The target is a ParB/Sulfiredoxin domain-containing protein from leotiomyceta.

Target sequence: MTPKEPYLLGLVRIRLANLKPDPMKHIQTAKVDQLVEGFRKFGCGNDINKHAIPALMDRASFRDALAQAGIQSFSLCDVEEGSQLLSLPDTEKLAILYGEHRLEAARRHLPADNRWWLVKVYDRSRFNKIHENQTW

Starting nanobody, numbered sequentially along the chain: QVQLQESGGGLVQAGGSLRLSCAVSGISVSDSMMYWYRQAPGKQRELVAIINYAGLIAYADSAKGRFTISRDNTKNTVYLQMDNLKPEDTAVYYCNAEDDDGEYWGQGTQVTVSS

Modelled complex:
Amino acid sequence: MTPKEPYLLGLVRIRLANLKPDPMKHIQTAKVDQLVEGFRKFGCGNDINKHAIPALMDRASFRDALAQAGIQSFSLCDVEEGSQLLSLPDTEKLAILYGEHRLEAARRHLPADNRWWLVKVYDRSRFNKIHENQTW
Amino acid sequence: QVQLQESGGGLVQAGGSLRLSCAVSGISVSDSMMYWYRQAPGKQRELVAIINYAGLIAYADSAKGRFTISRDNTKNTVYLQMDNLKPEDTAVYYCNAEDDDGEYWGQGTQVTVSS
């Protein structure tokens, strides 16, 4: 049974170009290399729920993106199952909460015309930095 | 081997406080996505709080203003401070971690709030 996550907006496939890693995250080259090698040998699992990358988006922006893609509310099982690729403008960037090494490895492994990952899209308005003195 | 061990649960009167701890080994809490979940009998497991490696935090509506997630990187431990506890907070509380390699769960700690 899926955990209750009221600020989770949906589970969708998003092109890697629309994902924004934290620029302050230190990327360990050895970890990325290990992930790339694993992807080559066993598959990358970009569509597997436990490998999904958590990311932030405004609720209204997510709703508008779904509407532009023709995804209706009665089709939420496809969104909740993560079968839909949500096409976003090149200027739309979702800040990721985790998964910078996986994202970098995916950029190296996936072909340019099929670079997407399953993303857990969270409502940006529910997240705050401790003491609220920094922007994301 | 990654292990998550919750502690600090127990029986408390309504209005009281508890601090839950999640001691982590095998991975670093400062490089992980950390969660607290809870599950009451007969109910769906629900998210209570999130903290990512960079210190971004979110709370479920039922926890906001009463619960505080935090971490101590030197002890590799995540905490959930629970204040003004209510009978509806009665549940098993679980620590959950996510890193590049997988997802890990603790065994849970029981919190019981009597009226």
């Amino acid at each position: 049974m899926t955990p209750k996550e009221p600020y989770l907006l949906g589970l969708v496939r998003i092109r890697l170009a629309n994902l924004k890693p934290d620029p302050m995250k230190h990327i360990q080259t050895a970890k990325v290399d290990q992930l790339v090698e694993g992807f080559r040998k066993f598959g990358c699992g970009n569509d597997i729920n436990k490998h999904a990358i958590p990311a932030l988006m405004d609720r209204a922006s997510f709703r508008d993106a779904l509407a532009q893609a023709g995804i209706q509310s009665f089709s939420l099982c496809d969104v909740e199952e993560g079968s839909q690729l949500l096409s976003l403008p090149d200027t739309e960037k979702l800040a990721i909460l985790y998964g910078e090494h996986r994202l970098e490895a995916a950029r190296r492994h996936l072909p340019a015309d099929n670079r997407w990952w399953l993303v857990k899209v969270y409502d940006r308005s529910r997240f705050n930095k401790i003491h609220e003195n920094q922007t994301w | 081997q990654v292990q998550l061990q919750e502690s600090g649960g127990g029986l408390v009167q309504a209005g009281g406080s508890l601090r839950l701890s999640c001691a982590v080994s095998g991975i670093s809490v400062s490089d992980s996505m950390m969660y607290w979940y809870r599950q009451a009998p007969g109910k769906q497991r629900e998210l209570v709080a999130i903290i990512n490696y960079a210190g971004l935090i979110a709370y479920a509506d039922s926890a906001k203003g009463r619960f505080t997630i935090s971490r101590d990187n030197t002890k590799n431990t995540v905490y959930l401070q629970m204040d003004n506890l209510k009978p509806e907070d009665t549940a098993v509380y679980y620590c959950n971690a996510e890193d590049d390699d997988g997802e890990y769960w603790g065994q849970g700690t029981q919190v019981t709030v009597s009226s």

All structures and binding changes described here are computational predictions, not measurements.

The first mutant combines I57→V in CDR2 with D99→E in CDR3. I57 forms a backbone hydrogen bond with target N128 and rests against I130, while D99 only grazes target Y98. Predicted binding is essentially unchanged, and the starting nanobody remains the template for further edits. V57 keeps the isoleucine's contacts, suggesting that the extra methyl group is dispensable. E99 gains a backbone hydrogen bond to target Y98, and binder Y37 loses its hydrogen bond to target E5.

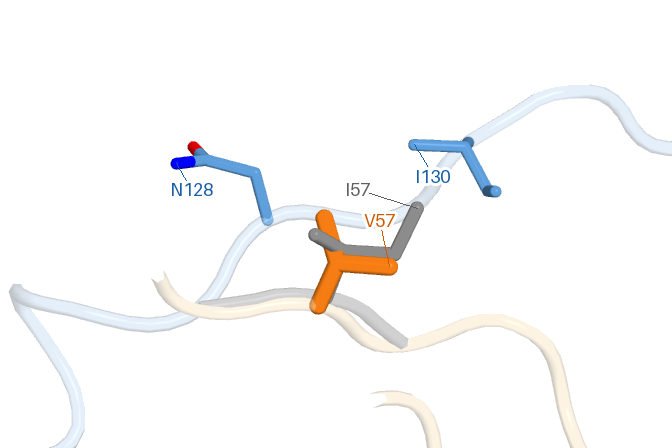
I57→V beside target N128 and I130, with the old side chain in gray, the new one in orange and target residues in blue. Dashes in these pictures mark polar contacts in a single prediction; only those that persist from model to model count as bonds in the text.

The next mutant pairs Y35→F in CDR1 with G55→L in CDR2. Y35 brushes target Y122, and G55 hydrogen-bonds to target I130, backbone to backbone. Predicted affinity holds level, so neither edit is kept. F35 has no steady partner. L55 retains the backbone bond and adds packing against target I130 and E132, while binder N52 settles against target L97. The added packing may be worth little, or the edit at position 35 may offset it.

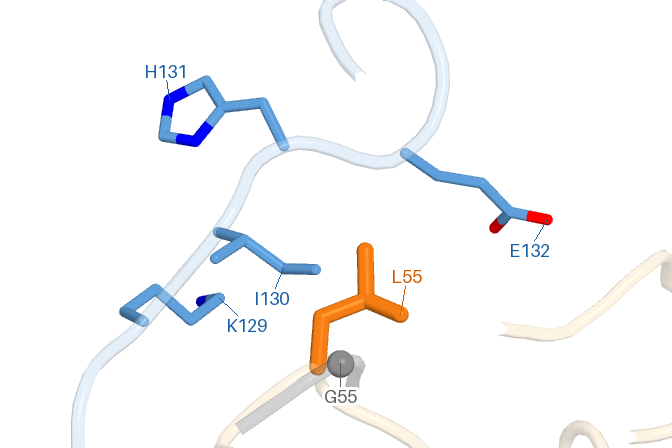
G55→L with target K129, I130, H131 and E132.

G55→L is then combined with I57→A, changing the residues whose backbones pair with target I130 and N128, respectively. This mutant is expected to be a stronger binder and becomes the template. The backbone bonds persist, L55 lies against target K129, I130 and E132, and A57 still touches I130. Binder I51 also reaches target I130, and framework R71 forms a backbone bond with target N133. More bulk at 55 and less at 57 may seat this target loop better, although neither edit can be credited alone.

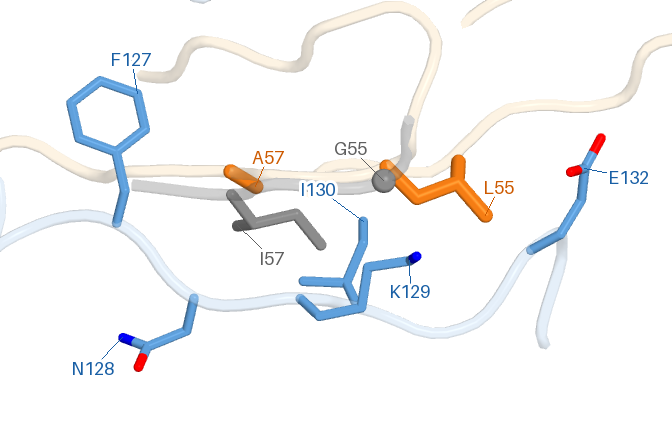
G55→L and I57→A along target F127, N128, K129, I130 and E132.

N52→L replaces a CDR2 asparagine that touches target L97 and hydrogen-bonds to its backbone. Predicted affinity falls sharply, and the edit is dropped. Leucine contacts target L97 and F127, but its side chain cannot form the hydrogen bond. Neighbouring binder Y53 exchanges its contacts with target K25, Y98 and E100 for one with L97, while binder E98 engages target Y98. The asparagine's bond probably helps position this part of CDR2.

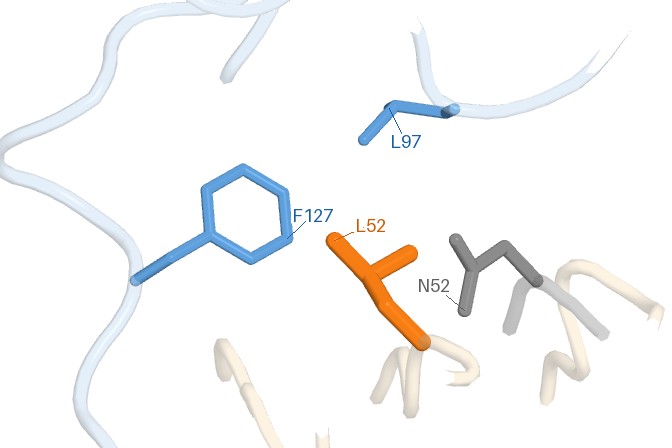
N52→L next to target L97 and F127.

In CDR3, D100→K reverses the charge of a residue that touches target H101 and hydrogen-bonds to target Y98 through both backbone and side chain. The mutant is predicted to bind far worse, leaving the template as it is. K100 makes only backbone hydrogen bonds, to target Y98 and R102, and binder R71 loses its bond to target N133. With target K31 and R102 nearby, a positive side chain is likely to be repelled.

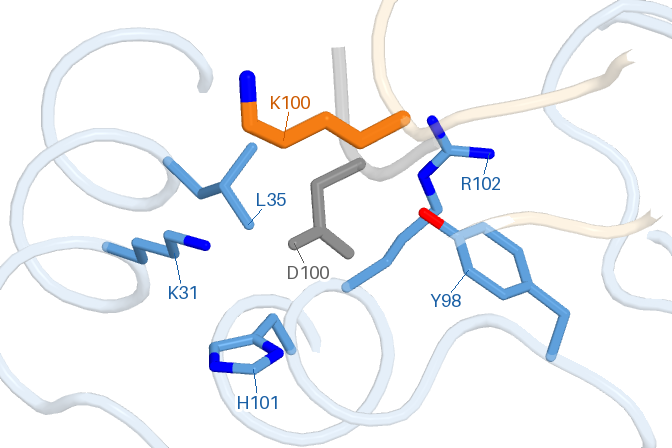
D100→K among target K31, L35, Y98, H101 and R102.

Another mutant carries L56→M in CDR2 together with D100→N. L56 sits against target L97 and K129, and D100 contacts target Y98 and H101. Predicted binding is weaker, and both edits are discarded. M56 shifts from target L97 to F127 and N128 while keeping K129. N100 retains the bonds to target Y98 and adds a backbone bond to R102, but no longer touches H101. Binder A60 gains a backbone bond to target Y7, whereas binder R71 loses its bond to target N133. Removing the negative charge may be responsible, but the methionine's effect cannot be separated out.

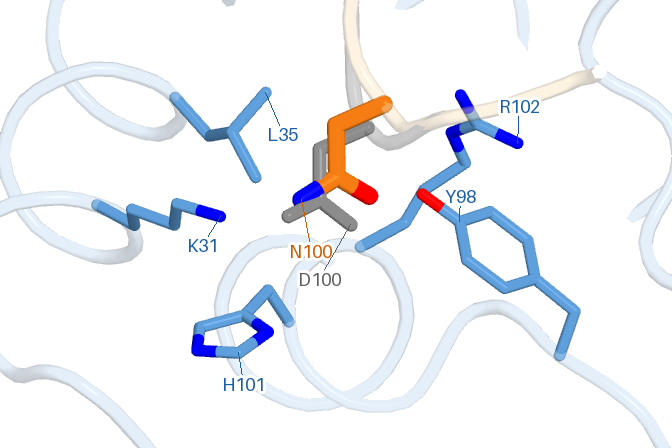
D100→N with target K31, L35, Y98, H101 and R102.

Y53→D substitutes a small acid for a CDR2 tyrosine that lies against target K25, Y98 and E100 and hydrogen-bonds to E100. Predicted affinity rises, making this mutant the new template. D53 forms a salt bridge with target K25 and still touches Y98. That charge pairing apparently outweighs both the nearby like charge of target E100 and the loss of a hydrogen bond from binder D100 to target Y98.

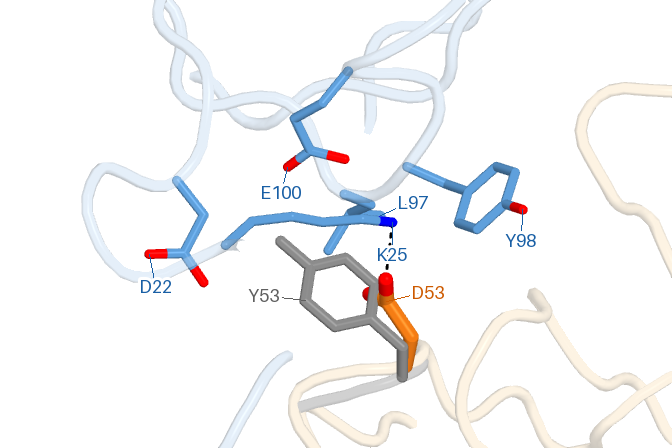
Y53→D near target D22, K25, L97, Y98 and E100.

L55→W enlarges the side chain that covers target K129, I130 and E132. The mutant is predicted to bind about as well as the template, which keeps its leucine. Tryptophan preserves these contacts and the backbone bond to target I130, and extends to H131, but framework N73 loses a hydrogen bond to target E132. There seems to be room for a large ring here, with no net benefit.

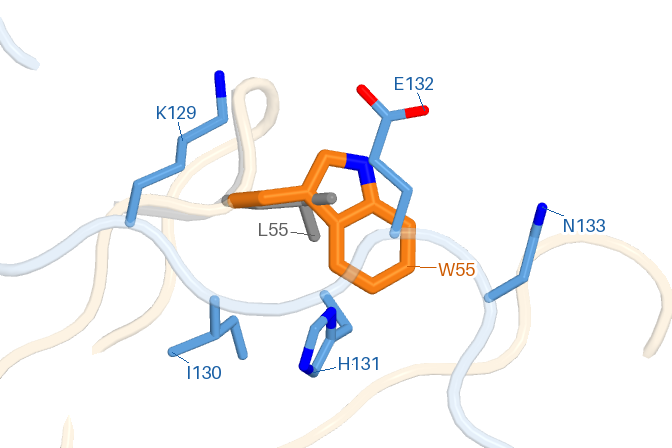
L55→W alongside target K129 through N133.

D100→Q puts a longer, neutral amide in place of the aspartate, which in this template touches target K31, hydrogen-bonds to H101 and makes a backbone bond to Y98. The result is expected to be a weaker binder and is not carried forward. Q100 keeps the contacts with target K31 and Y98 and adds a backbone bond to R102, but lets go of H101. The salt bridge between binder D101 and target K31 also disappears. A short, negative side chain probably suits this basic patch better.

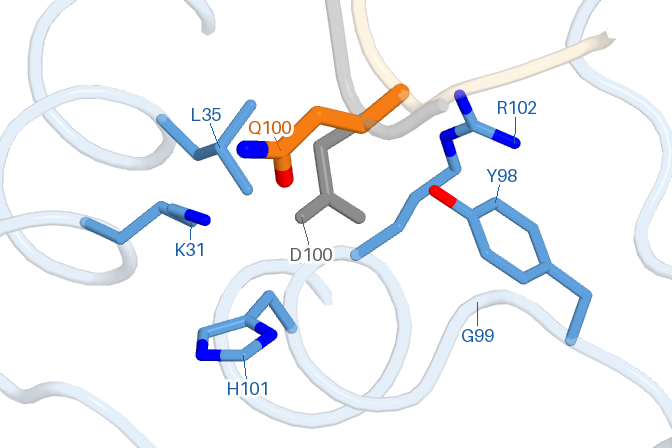
D100→Q with target K31, Y98, H101 and R102 and their neighbours.

D100→L places a hydrophobic side chain at the same position, where aspartate contacts target K31, Y98 and H101. Predicted binding is much weaker, so D100 stays. Leucine retains only the contact with target K31. The salt bridges from binder E98 to target R102 and from binder D101 to target K31 are lost, as is the hydrogen bond from binder N73 to target E132. A nonpolar group appears to unsettle the polar network around CDR3.

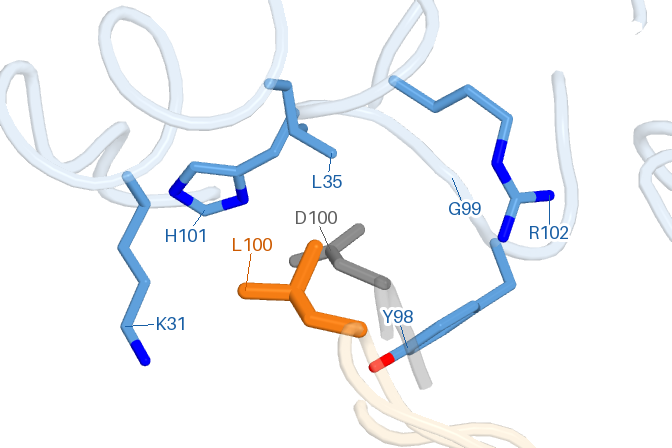
D100→L amid target K31, L35, Y98, G99, H101 and R102.

N52→D swaps the amide that hydrogen-bonds to the backbone of target L97 for an acid of nearly the same shape. Predicted affinity falls steeply, and the template is retained. The mutant cannot be placed reliably on the target, so there are no new contacts to interpret. One possibility is that the site needs a hydrogen-bond donor, which asparagine supplies and charged aspartate does not.

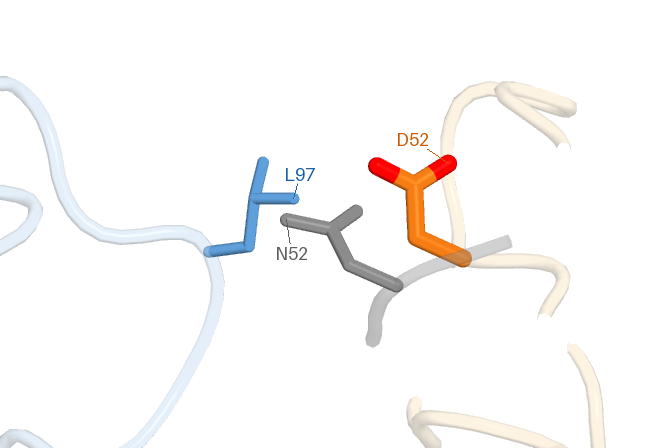
N52→D beside target L97.

A58→M lengthens a CDR2 side chain nestled against target Y7, R126 and F127. This mutant is predicted to bind better and takes over as the template. Methionine has the same partners and may fill the space between them more fully, as its flexible, sulfur-containing chain suits aromatic rings. Contacts also shift elsewhere, so the cause is uncertain: framework R19 now meets target W136, while binder L47 and I50 part from target E5 and Y7, respectively.

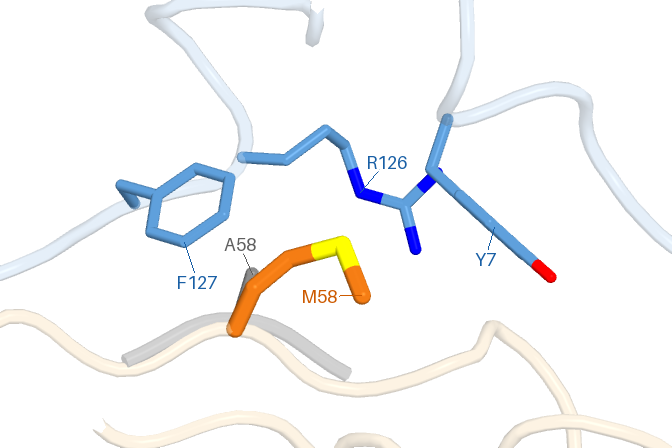
A58→M with target Y7, R126 and F127.

D100→Q is now made in the template carrying M58, where D100 touches target K31 and H101 and hydrogen-bonds to the latter. Predicted affinity falls, and the edit is again set aside. Q100 touches target K31 and makes a backbone bond to Y98, but loses H101. Binder E98 gives up its salt bridge with target R102, and binder N52 its packing against target L97. Seeing this outcome in both templates supports a preference for aspartate.

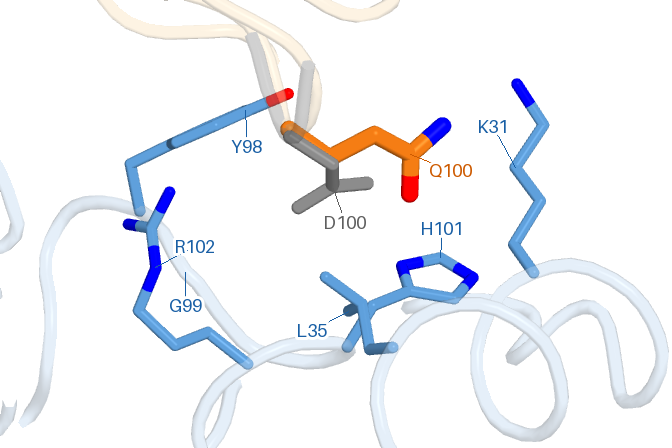
D100→Q in the M58 template, near target K31, Y98, H101 and R102.

In CDR1, D31→N neutralizes a residue linked to target Y98 by a backbone hydrogen bond. Predicted binding is about the same, and the template keeps D31. The bond survives, consistent with a contact that does not depend on side-chain charge. Binder D100 gains a backbone bond to target Y98, while framework R19 loses contact with target W136.

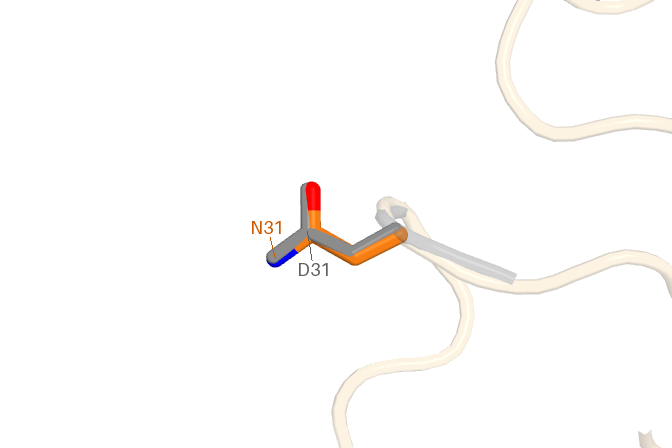
D31→N, with no target residue close enough to be drawn.

N52→Y introduces an aromatic ring where asparagine rests on target L97 and bonds to its backbone. The mutant is expected to be a far weaker binder and is not kept. No dependable model of its complex emerges, so contacts cannot explain the result. The ring may be too large for the site, with its hydroxyl too distant to replace the amide's bond.

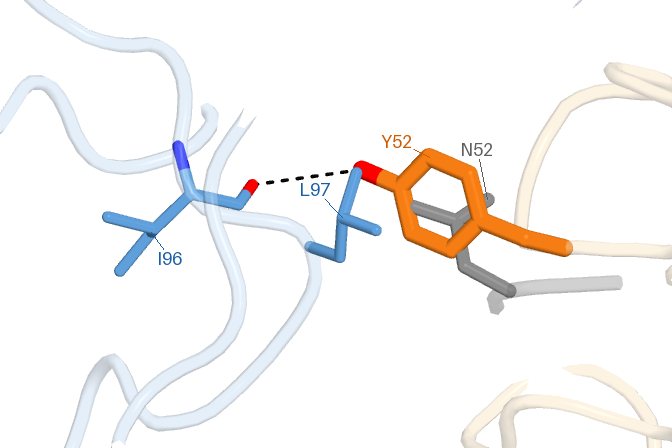
N52→Y next to target I96 and L97.

The best design overall is the template carrying Y53→D, G55→L, I57→A and A58→M. It is predicted to bind far better than the starting nanobody, and its interface is modelled with confidence.

Final sequence: QVQLQESGGGLVQAGGSLRLSCAVSGISVSDSMMYWYRQAPGKQRELVAIINDALLAMYADSAKGRFTISRDNTKNTVYLQMDNLKPEDTAVYYCNAEDDDGEYWGQGTQVTVSS

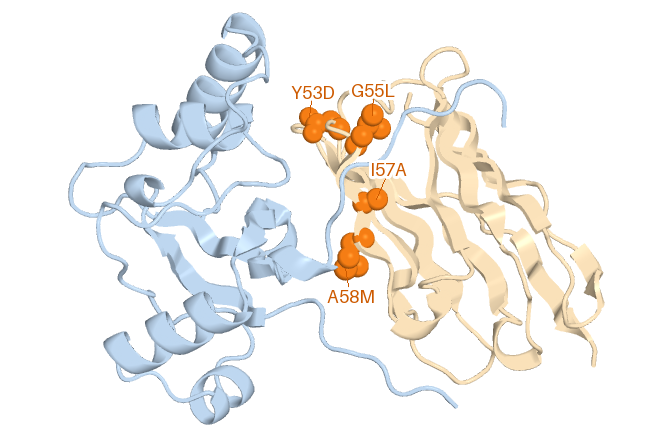
The whole final complex, with the target in pale blue, the binder in pale orange and side chains that differ from the start as orange spheres.

The predictions favor a binder whose CDR2 carries much of the interface, with the backbone of positions 54, 55 and 57 hydrogen-bonded along target N128 to I130. Leucine at 55 together with alanine at 57 suits this stretch, and tryptophan at 55 adds nothing further. Methionine is preferred to alanine at 58, against target Y7, R126 and F127, and aspartate to tyrosine at 53, opposite target K25. Binder M33, against target P54, L97 and Y98, and binder D61, paired with target R126, also belong to the modelled interface, though neither is varied here.

In CDR3, the predictions favor acidic side chains facing target K31, H101 and R102, with aspartate at 100 flanked by salt bridges from binder E98 and D101. A neutral amide at 100 weakens predicted binding, and a positive or hydrophobic side chain weakens it greatly. Position 52 in CDR2 is likewise best left as asparagine, bonded to the backbone of target L97, since leucine, aspartate and tyrosine each cause a large fall in predicted affinity.